Side-chain changes in a minibinder against ribosomal protein uL22

The starting design was a 75-residue minibinder that laid two helices against a largely helical face of its target, the bacterial large ribosomal subunit protein uL22.

Target sequence: MQAKAEGRYIRISPRKTKQVIDMIRGKAVEEALNLLHFCPKAPSVPVEKVIRSAVANLLDQEGGAKVNTEDLIIKDVRVNQGPTLKRFRPRAMGRAAPIRKRSSHITVVVGEEE

Starting design: SEVDRLQAELARLTQQILAQMKREVQAQFAAFDATGLSSDESEAENYAKVVEIFDGHRARVRALRREYRRRMRQQ

A model of the two together, with the target as the first chain:
């Protein structure tokens, strides 16, 4: 049994997010949440939230309430580039500088070990 | 209640290992931040060191659990 969750439009770059998700790929869900809890890097918060959402989705499935969450693993975790906003903000003296804000879409699949 | 005593000891020792793990993981992140390095290669190397610390302590917990399960079966 497995389930998926996605976090979209996360205002953290895919590069920074990939570094964090690479730490947790293939770990037990309990271990991944532990490591993310101690990780001070910004992507750890949204990654943790998406993992918890995937677990909740699994428990909401037919028969999912009988699954022991301690038996769940991270089957897959991915980050894809989201939209990049290119904006000019007015500044004093009429100067404007381009601003690029990268975003990420995070996908997590959790499930029972085979 | 010998089994109960062994279970309590296992829980206490597990928490000590996890507390040490937390300190070492957080220390590794802090030490890297102090270097000022920000290249992709240096950041990947730091994350690999963090994973090594974490995995090492988790292996200690697994070994501890196996030993205490063995002792409890002998009761």
């Amino acid at each position: 049994m497995q389930a998926k969750a996605e976090g979209r439009y996360i205002r953290i770059s895919p590069r920074k997010t990939k570094q964090v998700i690479d730490m947790i790929r293939g770990k037990a869900v309990e271990e991944a949440l532990n490591l993310l809890h101690f990780c001070p890097k910004a992507p750890s918060v949204p990654v943790e939230k998406v993992i918890r959402s995937a677990v909740a989705n699994l428990l909401d499935q037919e028969g999912g309430a009988k699954v022991n969450t301690e038996d769940l693993i991270i089957k897959d975790v991915r980050v894809n580039q989201g939209p990049t906003l290119k904006r000019f903000r007015p500044r004093a003296m009429g100067r404007a500088a381009p601003i690029r804000k990268r975003s990420s879409h995070i996908t997590v699949v959790v499930g029972e070990e085979e | 209640s010998e089994v109960d005593r062994l279970q309590a000891e296992l829980a206490r020792l597990t928490q000590q290992i996890l507390a040490q793990m937390k300190r070492e993981v957080q220390a590794q992140f802090a030490a890297f931040d102090a270097t000022g390095l920000s290249s992709d290669e240096s950041e990947a190397e730091n994350y690999a060191k963090v994973v090594e610390i974490f995995d090492g302590h988790r292996a200690r917990v697994r070994a501890l659990r196996r030993e205490y399960r063995r002792r409890m079966r002998q009761q």

On the binder's first helix, Met21 and Lys22 rested against target Phe38, Phe29 covered the target loop of Cys39, Pro40 and Lys41, and Asp33 formed a salt bridge with that lysine. On its second helix, Glu43 hydrogen-bonded to target Gln19, Tyr47 lay across target Gln19, Val20, Met23 and Lys41, and Val51 also met Met23. Binder Phe54 sat among target Lys27, Glu31, Asn34 and Leu35. Further salt bridges joined binder Asp40 to target Arg15, binder Asp55 to target Lys27, and binder Arg58 and Arg62 to target Glu31.

All structures and binding effects described here were computed, and nothing was measured. Each design was made by changing the parent, meaning the best binder up to that point.

The first design combined F54K with R62N and was predicted to bind far worse than the parent. It put a positive charge where the binder's aromatic ring had lain beside target Lys27 and Leu35, and it removed an arginine that had paired with target Glu31. Either change could have been responsible, and the binder could no longer be placed reliably on the target.

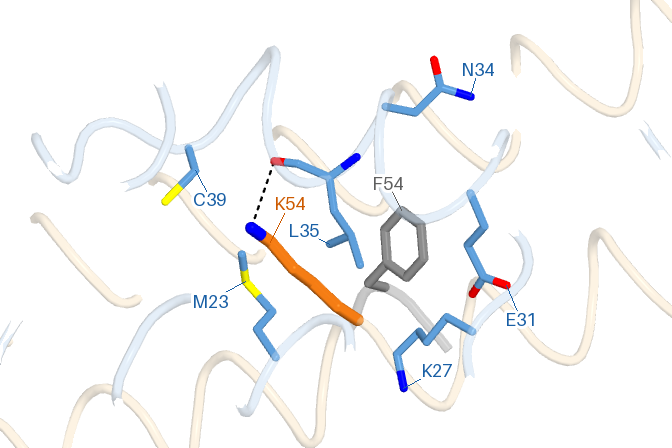
F54K near target Lys27, Glu31, Asn34 and Leu35, with the old side chain in gray, the new one in orange and target residues in blue. The close-ups each come from a single predicted structure, whose polar contacts are dashed; only those that persist from model to model count as bonds in the text.

D40A scored below the parent. Binder Asp40 had formed a salt bridge with target Arg15, whereas the short, uncharged alanine only grazed it. The lost charge pair was the likely cost.

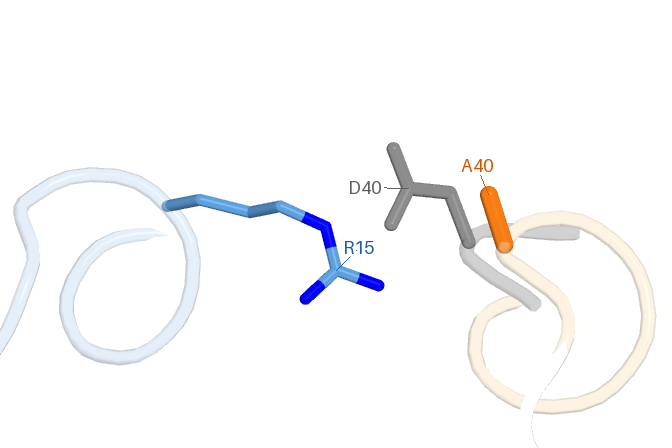
D40A beside target Arg15.

F54Y came out far behind in the prediction. Tyrosine adds only a hydroxyl to the ring, yet no dependable bound arrangement emerged. The site around target Asn34 and Leu35 may have offered that polar group too little room or no hydrogen-bonding partner.

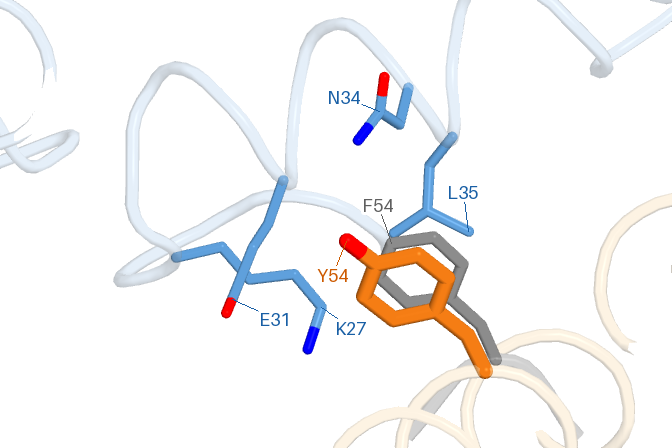
F54Y among target Lys27, Glu31, Asn34 and Leu35.

E43Y was expected to hurt binding severely. Binder Glu43 had lain against target Gln19 and hydrogen-bonded to it. A bulky, neutral ring plausibly suited this polar spot less well, although the modelled complex was too uncertain to show where it went.

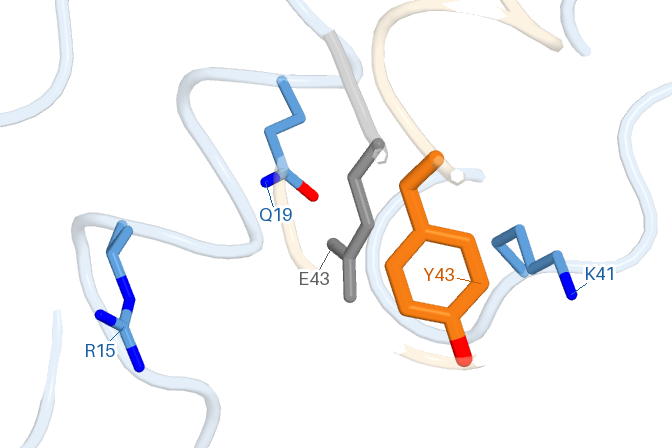
E43Y with target Arg15, Gln19 and Lys41.

A design carrying F29L and F54M scored far below the parent. Both new side chains were hydrophobic, but the binder lost its flat rings against the target's Cys39 to Lys41 loop and beside target Leu35, and its placement became unreliable. Greasiness alone was apparently not enough at one or both sites.

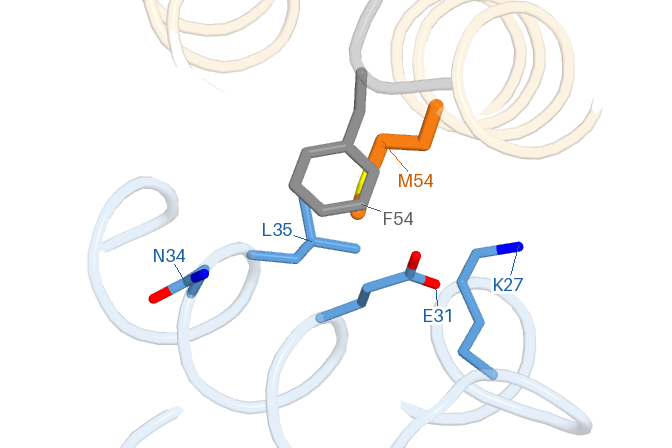
F54M with target Lys27, Glu31, Asn34 and Leu35.

F54L, made alone, was predicted to bind much worse. Leucine is shorter than phenylalanine and lacks its broad face, so it probably could not span the target surface from Lys27 to Leu35. There was no trustworthy structure in which to check this.

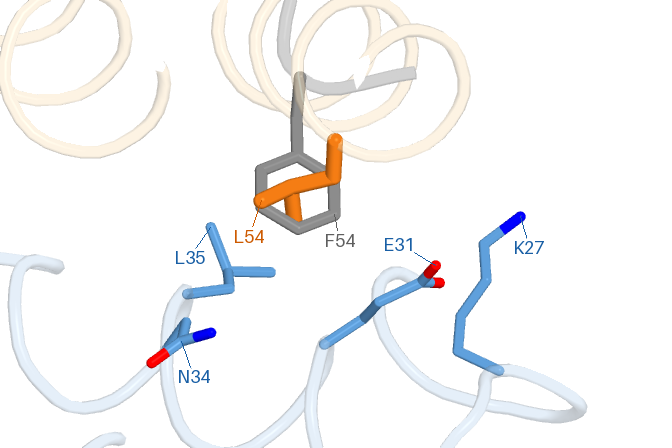
F54L beside target Lys27, Glu31, Asn34 and Leu35.

F54V was predicted to be very harmful, and it too left the binding mode unresolved. Valine is smaller still, and its branch close to the backbone is unfavorable in a helix. Together with tyrosine and leucine, it suggested that binder position 54 needed the size, flatness and nonpolar edge of phenylalanine.

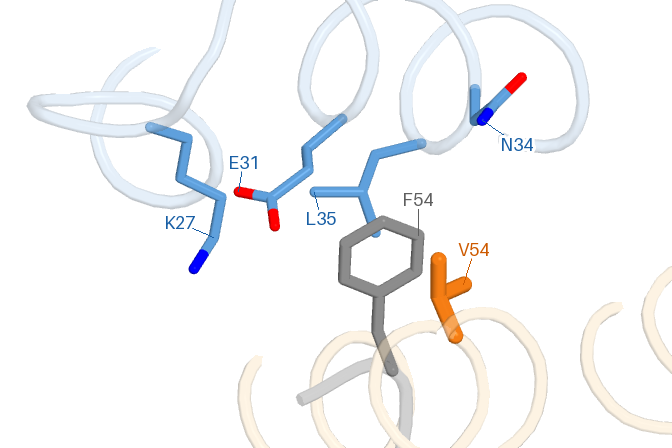
F54V facing target Lys27, Glu31, Asn34 and Leu35.

With K22S and D33L together, the design came out far behind in the prediction. Serine shortened the binder side chain that had leaned on target Phe38, and leucine removed the charge that had paired with target Lys41. No clear complex was obtained, and the two effects could not be separated.

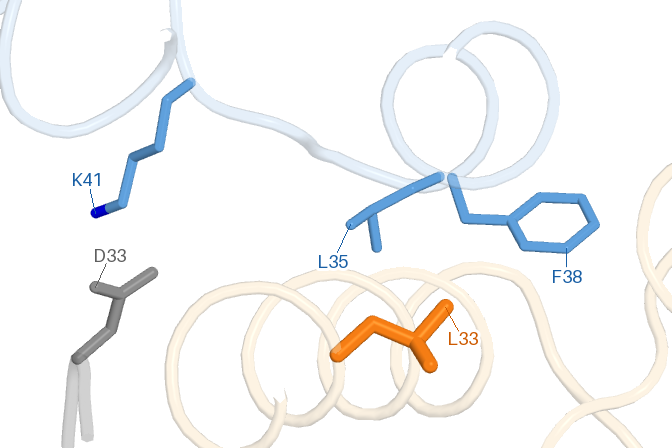
D33L laid onto the parent's pose, near target Leu35, Phe38 and Lys41.

The pair E43D and Y47R scored far below the parent, with no settled position on the target. Aspartate kept the charge of binder Glu43 but had less reach toward target Gln19. Arginine replaced a ring that had covered target Val20 and Met23, and it may also have been repelled by target Lys41. Either change could have accounted for the result.

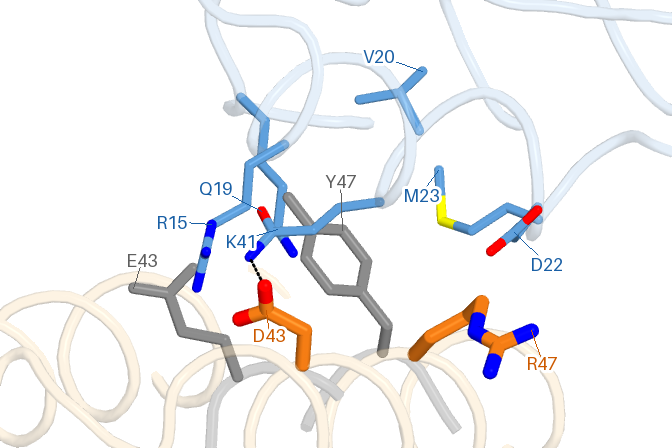
Y47R and E43D with target Arg15, Gln19, Val20, Asp22, Met23 and Lys41.

F29V was expected to hurt greatly. The binder could not be located with any certainty, probably because valine was too short to cover target Cys39, Pro40 and Lys41 as the ring had. Aromatic faces often stack well against proline. The starting design therefore remained the parent.

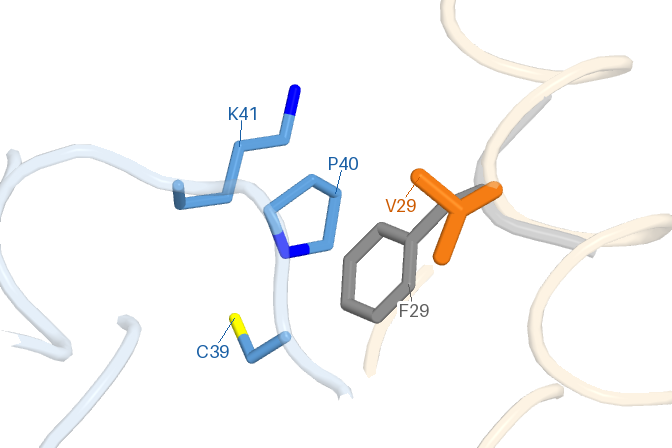
F29V laid onto the parent's pose, beside target Cys39, Pro40 and Lys41.

The next design combined Q26H with R62K and was predicted to bind better. Binder Gln26 had only brushed target Phe38, whereas histidine hydrogen-bonded to that residue's backbone and rested on target Pro40. Binder Lys62 made no lasting contact, so this position's salt bridge to target Glu31 was lost. Elsewhere, a backbone hydrogen bond linked binder Ser38 with target Arg15, while binder Tyr47 left target Lys41 and binder Phe54 left target Lys27. The compact histidine ring, able both to pack and to hydrogen-bond, offered a plausible explanation, but neither change was tested alone. Both were carried forward in the new parent.

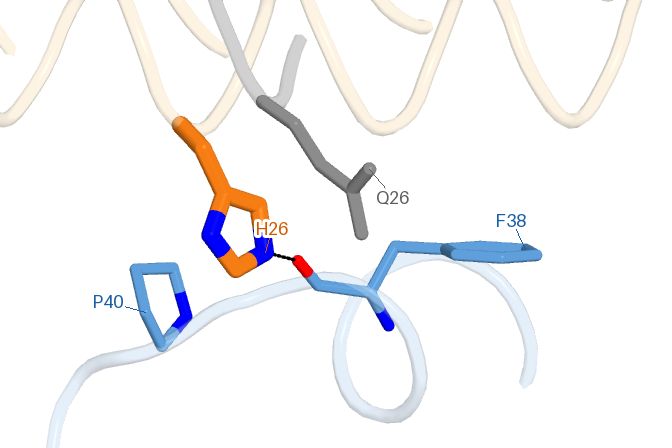
Q26H beside target Phe38 and Pro40.

F54Y, now made on this parent, scored below it. This time the complex could be modelled, and the tyrosine stayed against target Asn34 and Leu35 but lost touch with target Glu31. The neighboring salt bridge from binder Asp55 to target Lys27 also disappeared. The penalty was milder than before, but it again suggested that the hydroxyl disturbed the local fit.

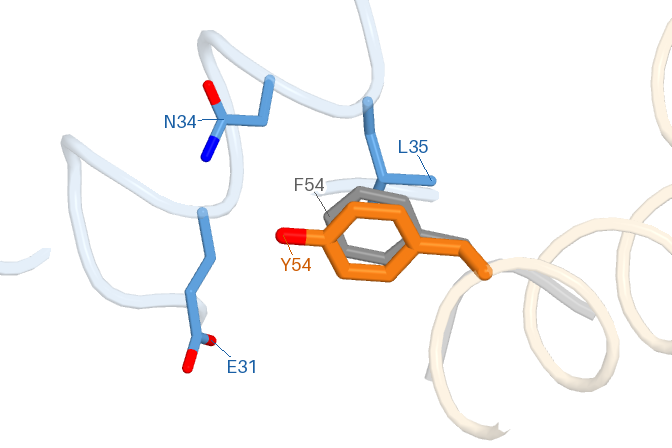
F54Y with target Glu31, Asn34 and Leu35.

S39Y was predicted to bind far worse. Ser39 lay in the loop between the binder's helices and made only glancing contact with target Arg15, so lost contacts did not explain the result. A large ring may have crowded the target or distorted the turn, but the prediction gave no reliable complex.

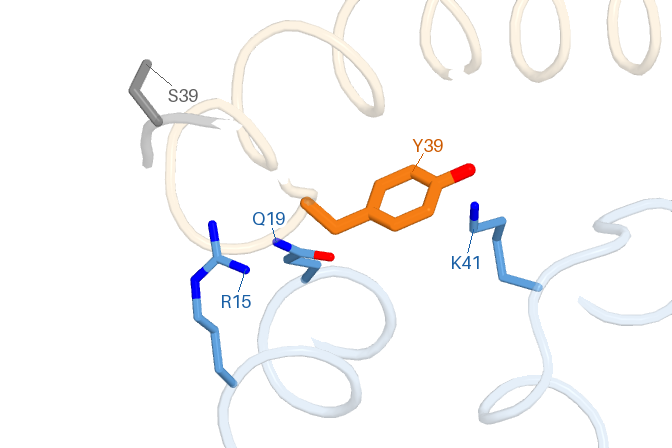
S39Y laid onto the parent's pose, near target Arg15, Gln19 and Lys41.

E43T came out behind in the prediction. Both the old and the new side chain lay against target Gln19, so the contacts offered little explanation. Threonine is a poorer helix former than glutamate, and it also removed a negative charge from the vicinity of target Arg15, either of which may have mattered.

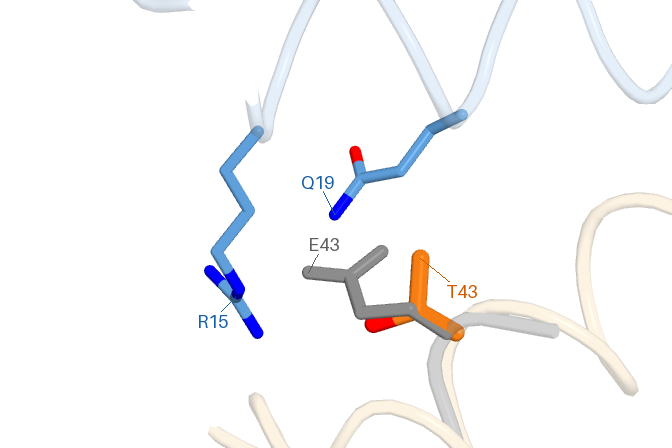
E43T beside target Arg15 and Gln19.

M21A was expected to help binding. Alanine still touched target Phe38, as methionine had, and binder Leu18, Val25 and His26 now closed around that ring too, although His26 gave up its contact with target Pro40. The long methionine may have held the first helix away from the ring, so that trimming it let the neighbors settle in. This design became the parent.

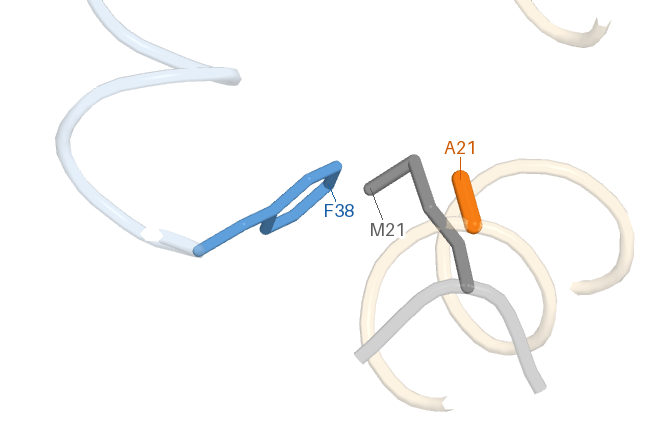
M21A beside target Phe38.

A59R was predicted to be harmless, scoring about level with the parent. Neither alanine nor arginine at this position on the binder's second helix made a persistent contact with the target, which fitted the lack of an effect. The change was not kept.

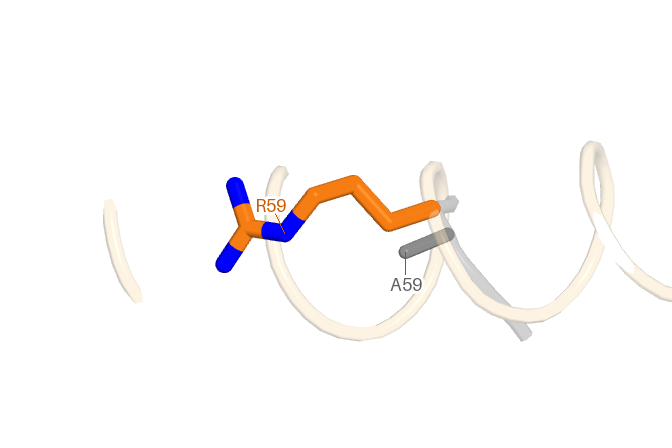
A59R, with no target residue close enough to be drawn.

F29G scored far below the parent. Glycine left no side chain to cover target Cys39, Pro40 and Lys41, and its flexibility may also have loosened the binder's first helix. As with valine at this position, no convincing bound structure emerged.

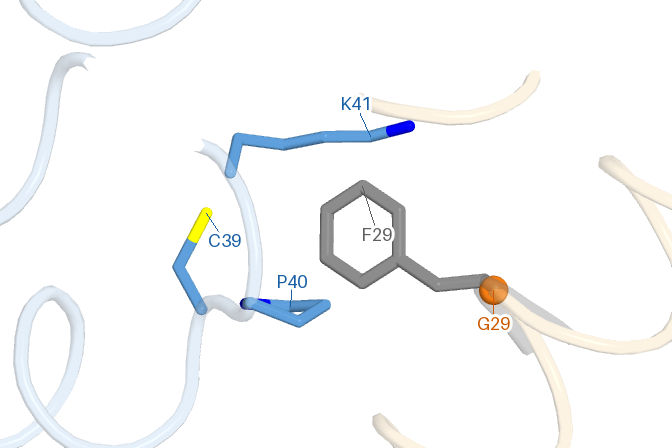
F29G laid onto the parent's pose, with target Cys39, Pro40 and Lys41.

R58A came out ahead in the prediction. Binder Arg58 had formed a salt bridge with target Glu31, but it had also held its positive charge close to target Lys27. Alanine kept a contact with Glu31 without that repulsion, and a salt bridge appeared between binder Arg69 and target Glu70. These gains apparently outweighed the lost pair, a reminder that a salt bridge must be judged along with the charges around it. The change was carried forward.

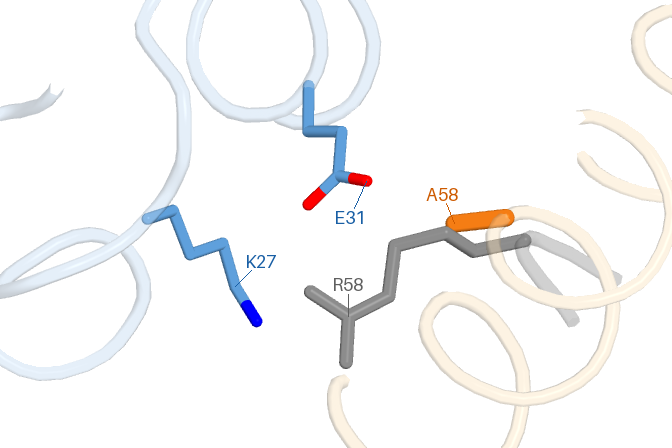
R58A beside target Lys27 and Glu31.

K22A together with F29T was predicted to bind worse. Binder Ala22 still met target Phe38, but Thr29 only skimmed target Cys39 and Lys41 and no longer reached Pro40. Binder Val25 and Val50 picked up contacts with target Cys39, and binder Tyr47 returned to target Lys41. Meanwhile, binder Glu43 lost a salt bridge with target Arg15, and binder Ala58 parted from target Glu31. The result fitted the other replacements of Phe29, though K22A may have contributed, and neither change was kept.

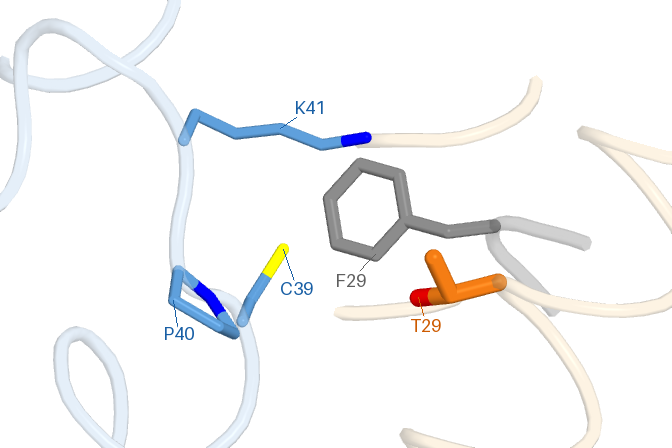
F29T with target Cys39, Pro40 and Lys41.

The best design overall carried M21A, Q26H, R58A and R62K. It was predicted to bind far better than the starting design, and its interface was modelled with confidence.

Final design: SEVDRLQAELARLTQQILAQAKREVHAQFAAFDATGLSSDESEAENYAKVVEIFDGHAARVKALRREYRRRMRQQ

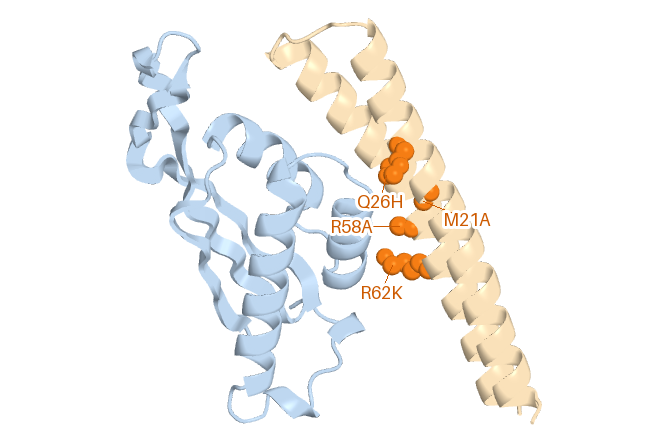
The whole final complex, with the target in pale blue, the binder in pale orange and the side chains that differ from the start as orange spheres.

Against this face of uL22, the predictions favored a binder anchored by Phe29 on the target's Cys39 to Lys41 loop and by Phe54 against target Glu31, Asn34, Leu35 and Phe38. Every design that replaced either ring scored lower. They also favored a small side chain at binder position 21, with Leu18, Lys22, Val25 and His26 joining it around target Phe38. His26 added a hydrogen bond to the target backbone there, though it was introduced only alongside R62K. Binder Tyr47 and Val51 provided nonpolar cover for target Met23.

Around this core, the predictions favored keeping acidic residues at binder positions 40 and 43, facing target Arg15 and Gln19, and placing a small, neutral one at position 58. The best design also paired binder Asp55, Arg65 and Arg69 with target Lys27, Glu30 and Glu70, respectively, though none of these binder positions was varied. The features to avoid, by these predictions, were smaller or more polar substitutes for the two phenylalanines, a bulky ring at binder position 39 or 43, and positive charge close to target Lys27.